User: The target is a transcription regulator PadR N-terminal domain-containing protein.

Target sequence: MNCDEIVSGLILEFRRGTLIMVVLAQLNKPMYGYSLIKELEGKGISIEGNTLYPLLRRLESQGLLKSEWETDETKPRKYYIITEDGKLVYKKIKAHWEKFSQSINALMEVE

Starting minibinder: RLSRRERLEDWIRILRNYRNVPPGPDGLFNYDDLARGEPASSSEGVVFDRAEAEEFLEVAERLLAAL

Predicted structure:
């Protein structure tokens, strides 16, 4: 069994739990979906379009994001931005993450 | 130079290619590659997934019908 393969799989599980929070944090300003992919890559978070775009649509269906098409340009683009409800949810999720991460760090702080 | 109608007609023509062109490895289309009827080969420019292409086509068709 390859250790690197096991580690890669576990990292993906960890990332799934935090991706929503990261996406909401970035969308305090309007962004195209592909711009968001590139921004996250620049900060060390690799994500594929077949993962990000369904997440964006789910968050929009839940009322946490909204999107609008730019129809006055030569090429069509859709941008996403956090809603007021999304900001409220983000604030609550961030607070829970801060407490959770402190607990996790304390439990892992052994050796 | 292009009227609003002509722009919408171009968008519709180009976006319909998503039905016949496979997406790139990450599930994305590139608008300029679609305009040539080709799979995505560039990460630059206007990029979207299949669902966005479908939605965009519907939006363009609705806007054109409203002219």
């Amino acid at each position: 069994m390859n250790c690197d393969e096991i580690v890669s799989g576990l990292i993906l599980e960890f990332r799934r739990g935090t991706l929503i929070m990261v996406v909401l944090a970035q969308l305090n300003k309007p962004m195209y979906g592909y711009s968001l992919i590139k921004e996250l890559e620049g900060k060390g978070i690799s994500i594929e379009g077949n993962t990000l775009y369904p997440l964006l649509r789910r968050l929009e269906s839940q009322g946490l994001l909204k999107s609008e098409w730019e129809t006055d340009e030569t090429k069509p683009r859709k941008y996403y931005i956090i809603t007021e409800d999304g900001k409220l949810v983000y604030k609550k999720i961030k607070a829970h993450w801060e407490k959770f991460s402190q607990s996790i760090n304390a439990l892992m702080e052994v050796e | 130079r292009l009227s609003r109608r002509e722009r919408l007609e171009d968008w519709i023509r180009i976006l319909r290619n998503y039905r016949n062109v496979p997406p790139g490895p990450d599930g994305l289309f590139n608008y300029d590659d679609l305009a040539r009827g080709e799979p995505a080969s560039s990460s630059e420019g206007v990029v979207f997934d299949r669902a966005e292409a479908e939605e965009f086509l519907e939006v363009a068709e609705r806007l054109l019908a409203a002219l």

All structures and changes in binding here are predicted, not measured.

If the binder variant p.Trp11Ala were built, would it beat the starting design?

Expert: Probably not; they are predicted to be about even. In the binder's first helix, Trp11 lies against the target loop at Thr71, Thr74, Lys75 and Pro76, and hydrogen bonds to the Thr74 backbone. Alanine keeps only the Pro76 contact, suggesting that the large ring brings little net benefit. The starting design remains the parent sequence.

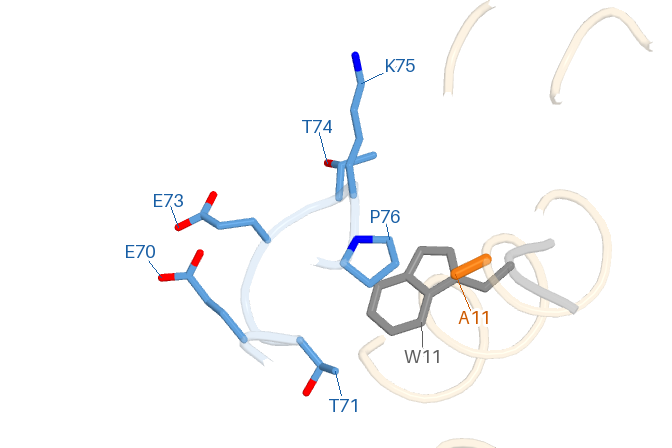
Binder p.Trp11Ala, with the old side chain gray, the new one orange, and target residues including Thr71, Thr74 and Pro76 blue. Dashes in these pictures mark polar contacts in a single prediction; some don't hold up in repeat predictions, and the text doesn't count them.

User: Tell me what p.Asp26Glu does to affinity.

Expert: It leaves predicted affinity about the same. Binder loop residue Asp26 grazes target Gly49 and Asn50, while the longer glutamate reaches target Glu48 and hydrogen bonds to the Gly49 backbone. Restraining a more flexible side chain may offset that gain. The parent sequence stands.

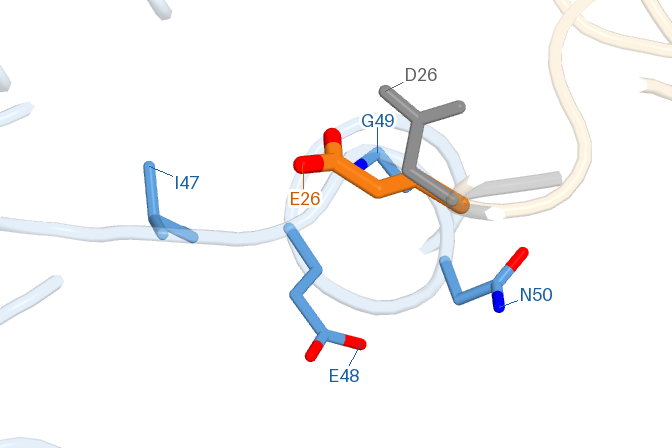
Binder p.Asp26Glu with target Glu48, Gly49 and Asn50.

User: Before I put p.Leu28Phe on the order sheet, does it hurt binding?

Expert: Yes, predicted binding suffers. From a binder loop, Leu28 rests against target Tyr34 and Tyr53. Phenylalanine also reaches target Ile37 and Gly49, but the backbone of binder Ser43 loses its hydrogen bond to Tyr34. The bulkier ring may crowd this helical surface, and leucine stays.

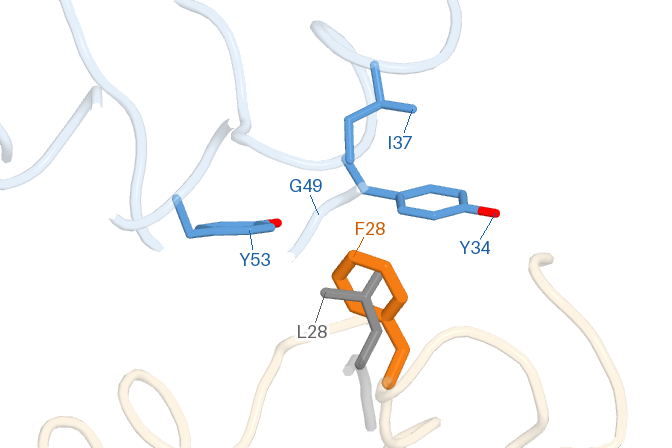
Binder p.Leu28Phe with target Tyr34, Ile37, Gly49 and Tyr53.

User: What does p.Trp11Gln do to binding?

Expert: It strengthens predicted binding. Like tryptophan, glutamine touches target Pro76 and hydrogen bonds to the Thr74 backbone, but it adds bonds to the backbone of Thr71 and Glu73. An amide can both donate and accept hydrogen bonds, which plausibly suits this loop. Binder Arg7 also settles against target Asp72, and binder Leu8 against Thr71. This variant becomes the parent sequence.

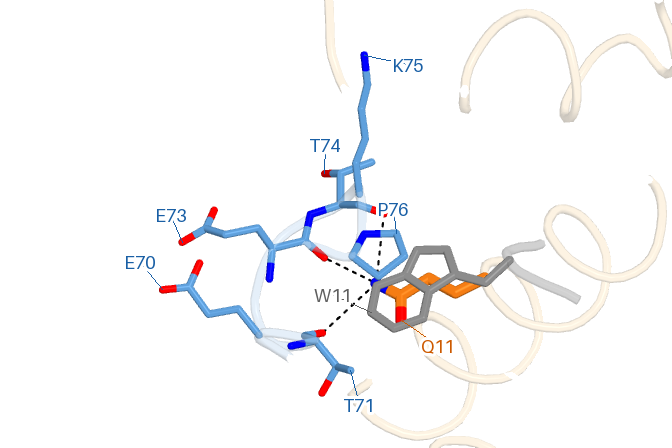
Binder p.Trp11Gln with target Thr71, Glu73, Thr74 and Pro76.

User: Should p.Val47Gln be considered a gain-of-binding replacement?

Expert: Yes, it is predicted to gain binding, and it joins the parent sequence. Either side chain at this loop position leans on target Tyr34, so the benefit may be indirect. The binder backbone gains hydrogen bonds from Asp26 to the backbone of target Gly49 and Asn50, and from Ser43 to target Lys38, although binder Leu28 loses touch with Tyr34.

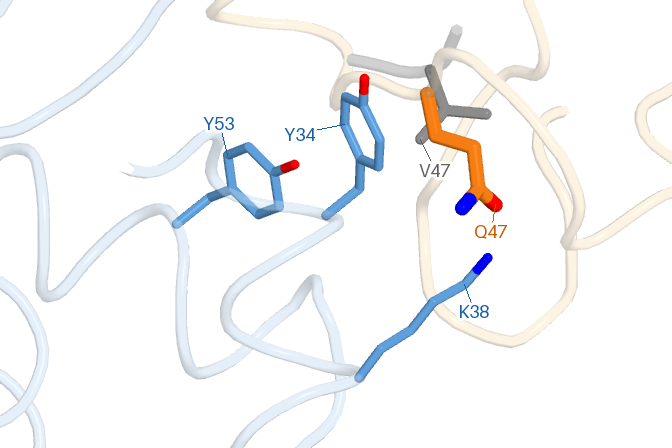
Binder p.Val47Gln with target Tyr34, Lys38 and Tyr53.

User: Is the p.Tyr31Trp variant a poorer binder than the parent sequence?

Expert: No, it is modelled as roughly equivalent. From the binder's second helix, either ring covers target Lys75 and Pro76. The larger one finds no new partner, and tyrosine stays.

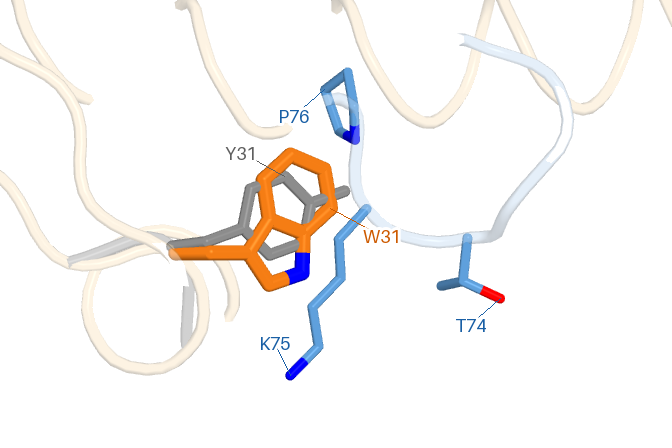
Binder p.Tyr31Trp with target Thr74, Lys75 and Pro76.

User: Would a p.Glu55Leu variant outdo the parent sequence?

Expert: Probably not; it is predicted to fall far short, and is dropped. Glu55, in the binder's third helix, hydrogen bonds to target Trp69 and forms a salt bridge with target Lys78. Leucine's side chain can do neither, which may contribute, but the variant cannot be placed reliably on the target, so its contacts are unknown.

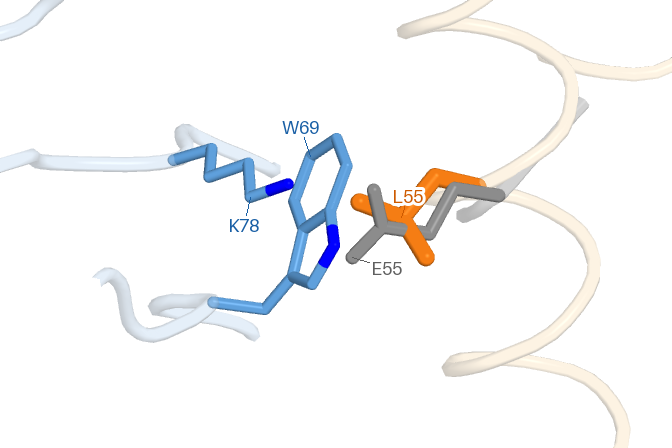
Binder p.Glu55Leu laid onto the parent sequence's pose, with target Trp69 and Lys78.

User: How does p.Phe56Leu affect affinity?

Expert: It lowers computed affinity. Phe56, in the same binder helix, sits against target Trp69 and Pro76. Leucine keeps both and reaches target Arg77, while binder Leu63 meets target Thr71. However, Thr71 loses its contact with binder Leu8 and its hydrogen bond with binder Gln11, and binder Glu55 loses its bond to Trp69. The aromatic ring may help position these neighbours, and it is retained.

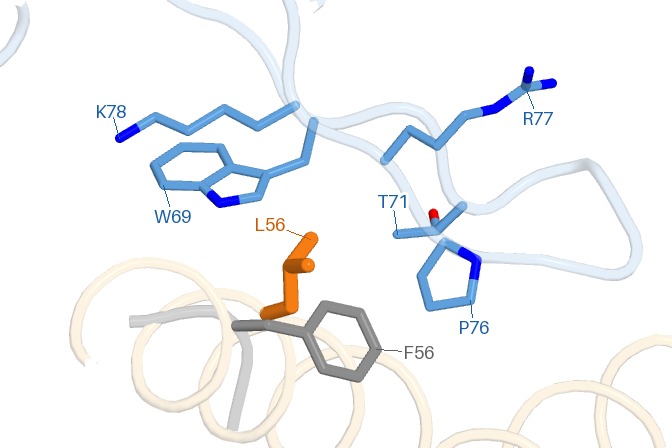
Binder p.Phe56Leu with target Trp69, Thr71, Pro76 and Arg77.

User: Before I order p.Leu8Gln, does it harm binding?

Expert: Yes, binding is expected to suffer, so leucine stays. In the binder's first helix, Leu8 touches target Thr71, whereas glutamine finds no lasting partner. Binder Asp26 loses its backbone bond to target Gly49, and binder Val59 parts from target Trp69. New contacts from binder Arg7 to target Thr74 and binder Phe56 to Thr71 apparently do not compensate.

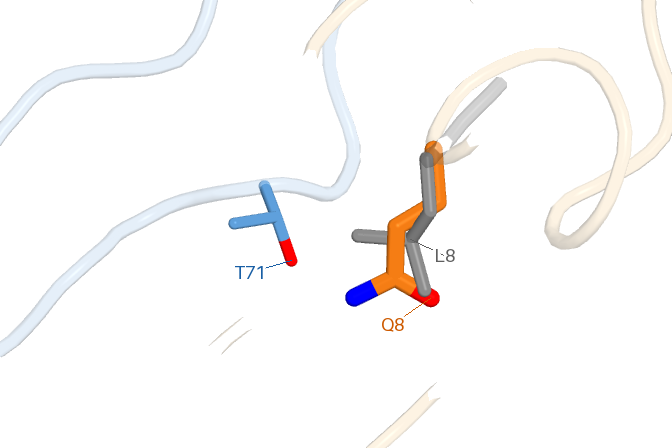
Binder p.Leu8Gln with target Thr71.

User: What happens to binding with p.Glu44Asp?

Expert: Nothing notable; predicted binding holds steady. Binder loop residue Glu44 forms a salt bridge with target Lys38, which the shorter aspartate scarcely reaches. That bridge therefore seems to contribute little. The parent sequence is unchanged.

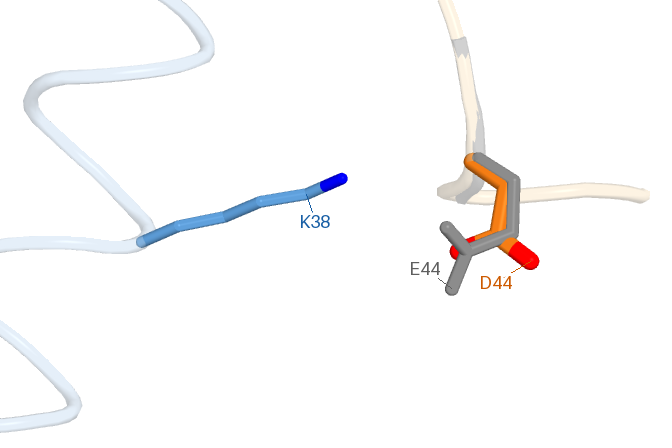
Binder p.Glu44Asp with target Lys38.

User: Does p.Arg7Phe together with p.Leu15Asp count as a gain?

Expert: No, the predicted loss of binding is large, and neither first-helix replacement is kept. Binder Arg7 hydrogen bonds to the backbone of target Thr71 and Asp72 and pairs with Asp72's charge; phenylalanine only lies against target Glu73 and Thr74. Binder Leu15 brushes target Pro76, while aspartate holds no steady contact. Binder Arg4 gains a bond to the Thr71 backbone, but binder Leu8 leaves Thr71 and binder Gln11 loses its bonds to Thr71 and Glu73. This trial cannot divide the blame.

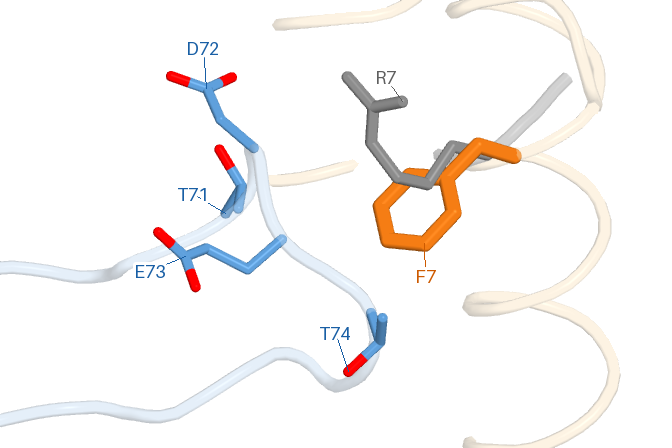
Binder p.Arg7Phe with target Thr71, Asp72, Glu73 and Thr74.

User: Does p.Asp49Tyr with p.Leu63Phe make a poorer binder?

Expert: Yes, a far poorer one in the predictions, and both are discarded. Binder loop residue Asp49 touches target Tyr53 and forms a salt bridge with target Arg57, while Leu63 in the binder's third helix only skims target Thr71. The variant has no dependable bound structure. Losing the charge pair is a plausible cause, but either new ring could also interfere.

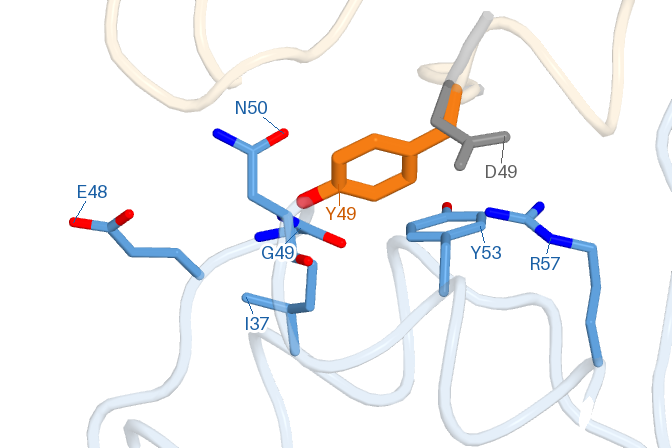
Binder p.Asp49Tyr laid onto the parent sequence's pose, with target Asn50, Tyr53 and Arg57.

User: If built, would p.Gln11Ile beat the parent sequence?

Expert: Probably not; its predicted binding falls short. Isoleucine keeps the contact with target Pro76 but cannot make glutamine's hydrogen bonds to the loop backbone. Binder Arg7 also loses its close fit and backbone bond with target Asp72, and binder Leu8 leaves target Thr71. This supports hydrogen bonding as the advantage of glutamine, which stays.

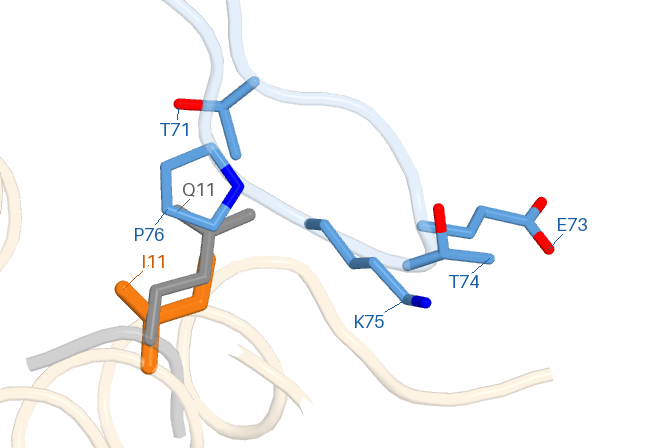
Binder p.Gln11Ile with target Thr71, Glu73, Thr74 and Pro76.

User: Tell me what p.Phe48Arg plus p.Glu52Lys does to affinity.

Expert: It lowers predicted affinity sharply, so neither is adopted. Binder loop residue Phe48 hardly meets target Tyr53, but Glu52 in the third helix nestles among target Tyr53, Trp69 and Lys78 and hydrogen bonds to Tyr80. No trustworthy complex emerges for the variant. Positive charge near target Lys78 and Arg57 may be repelled, though neither replacement is isolated.

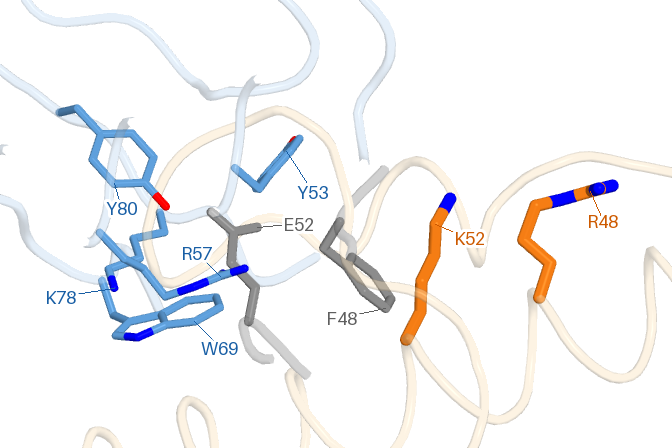
Binder p.Glu52Lys and p.Phe48Arg laid onto the parent sequence's pose, with target Tyr53, Arg57, Lys78 and Tyr80.

User: Before I order p.Glu44His with p.Glu52Lys, does that pair hurt binding?

Expert: Yes, predicted binding suffers badly, and the parent sequence stands. The pair removes the binder acids facing target Lys38 and Tyr80, and again the variant's placement is uncertain. Since the Lys38 bridge seems dispensable and both trials with p.Glu52Lys fare so poorly, that charge reversal is the likelier cause, though it is not tested alone.

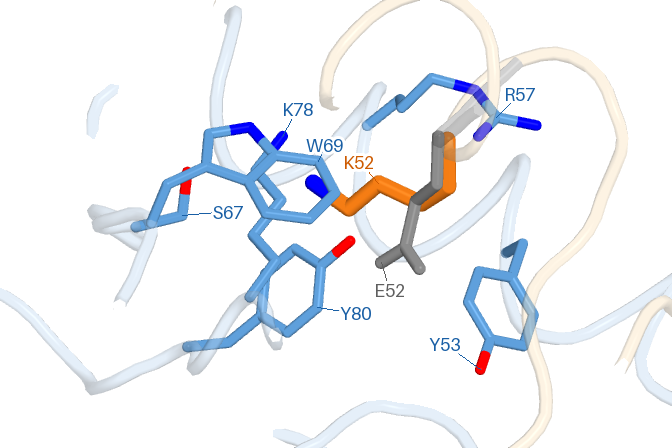
Binder p.Glu52Lys laid onto the parent sequence's pose, with target Tyr53, Trp69, Lys78 and Tyr80.

User: What do p.Pro25His and p.Phe48Tyr together do to binding?

Expert: They strengthen predicted binding, and both enter the parent sequence. At binder loop position 25, histidine grazes target Asn50 just as proline does. Where binder Phe48 only skims target Tyr53, tyrosine fits against target Trp69 and Pro76 and hydrogen bonds to the Pro76 backbone, presumably through its hydroxyl. Binder Tyr31 also gains a bond to the backbone of target Thr74. The contacts point toward Tyr48, but this trial cannot separate the replacements.

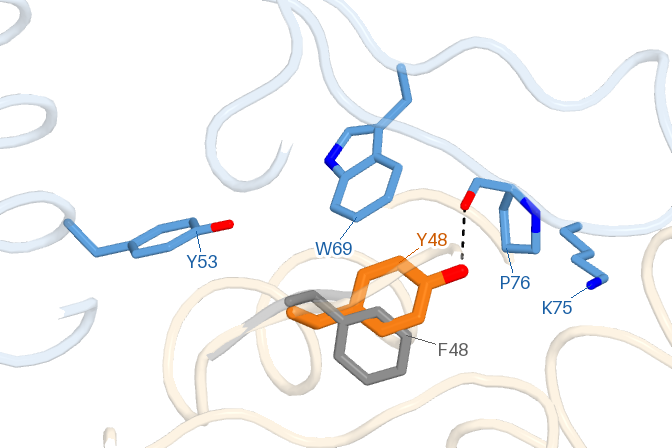
Binder p.Phe48Tyr with target Tyr53, Trp69 and Pro76.

User: Is p.Arg7Lys with p.Glu55Val a gain-of-binding variant?

Expert: No, it is predicted to lose binding and is set aside. Binder Arg7 lies along target Asp72 and Glu73; lysine instead hydrogen bonds to the Asp72 backbone, and binder Arg4 gains contact and hydrogen bonds with target Thr71. Valine hardly reaches target Trp69, giving up glutamate's hydrogen bond there and its salt bridge with target Lys78. Those losses may outweigh the gains, though either replacement could contribute.

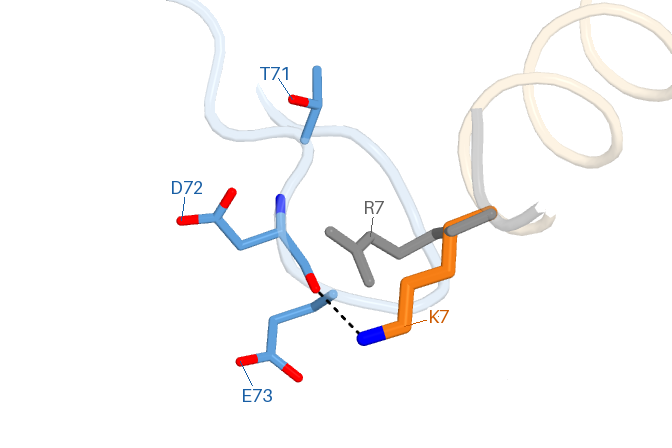
Binder p.Arg7Lys with target Thr71, Asp72 and Glu73.

User: Is the variant with p.Leu28Met and p.Glu55Tyr a poorer binder?

Expert: Yes, it is modelled as far poorer, and neither replacement is kept. Binder Leu28 contacts target Gly49 and Tyr53, while binder Glu55 holds target Trp69 and Lys78. No reliable arrangement shows what the new side chains do. Losing the acid would fit the other trials at position 55, but methionine may share responsibility.

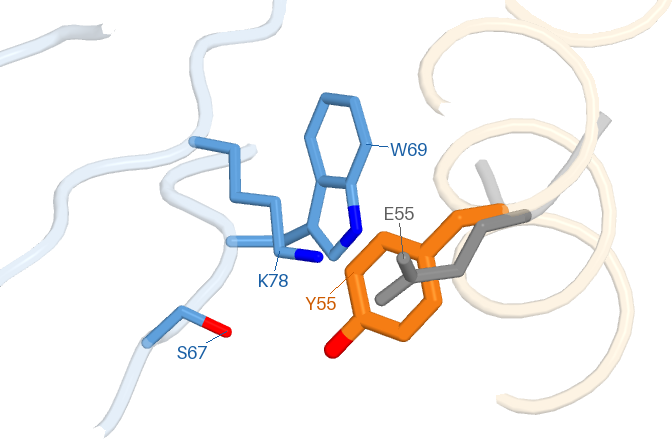
Binder p.Glu55Tyr laid onto the parent sequence's pose, with target Ser67, Trp69 and Lys78.

User: Which design is best overall, and what does this target want from a binder?

Expert: The best carries p.Trp11Gln, p.Pro25His, p.Val47Gln and p.Phe48Tyr. It is predicted to bind far better than the start, with a confidently modelled interface.

Final sequence: RLSRRERLEDQIRILRNYRNVPPGHDGLFNYDDLARGEPASSSEGVQYDRAEAEEFLEVAERLLAAL

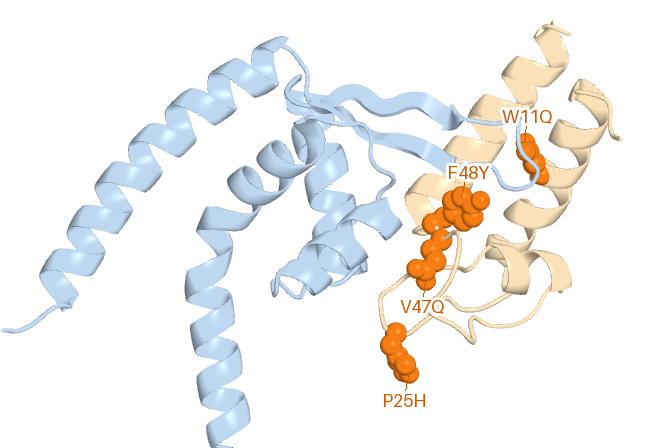
The whole final complex, with the target pale blue, the binder pale orange and side chains that differ from the start as orange spheres.

The predictions favor acidic side chains facing the target's basic and aromatic patch: binder Asp49 at target Arg57, binder Glu52 at target Tyr80 and Lys78, and binder Glu55 at target Trp69 and Lys78. The evidence is most direct for Glu55, the only one replaced alone.

Along the target loop from Thr71 to Pro76, they favor hydrogen bonds to the backbone, especially from binder Gln11, supported by a nonpolar Leu8 and probably Arg7. Aromatic rings suit target Trp69 and Pro76, supplied by binder Phe56 and apparently Tyr48. Binder position 31 accepts tyrosine or tryptophan beside target Lys75, which also pairs with binder Asp32. Against the target's helices, the binder does better with glutamine than valine at 47, and with leucine than phenylalanine at 28, while swapping one acid for the other at 26 or 44 matters little.

The predictions argue against removing or reversing the binder's central negative charges, trading Gln11 for a hydrophobic residue, putting glutamine at position 8, or shrinking Phe56 to leucine.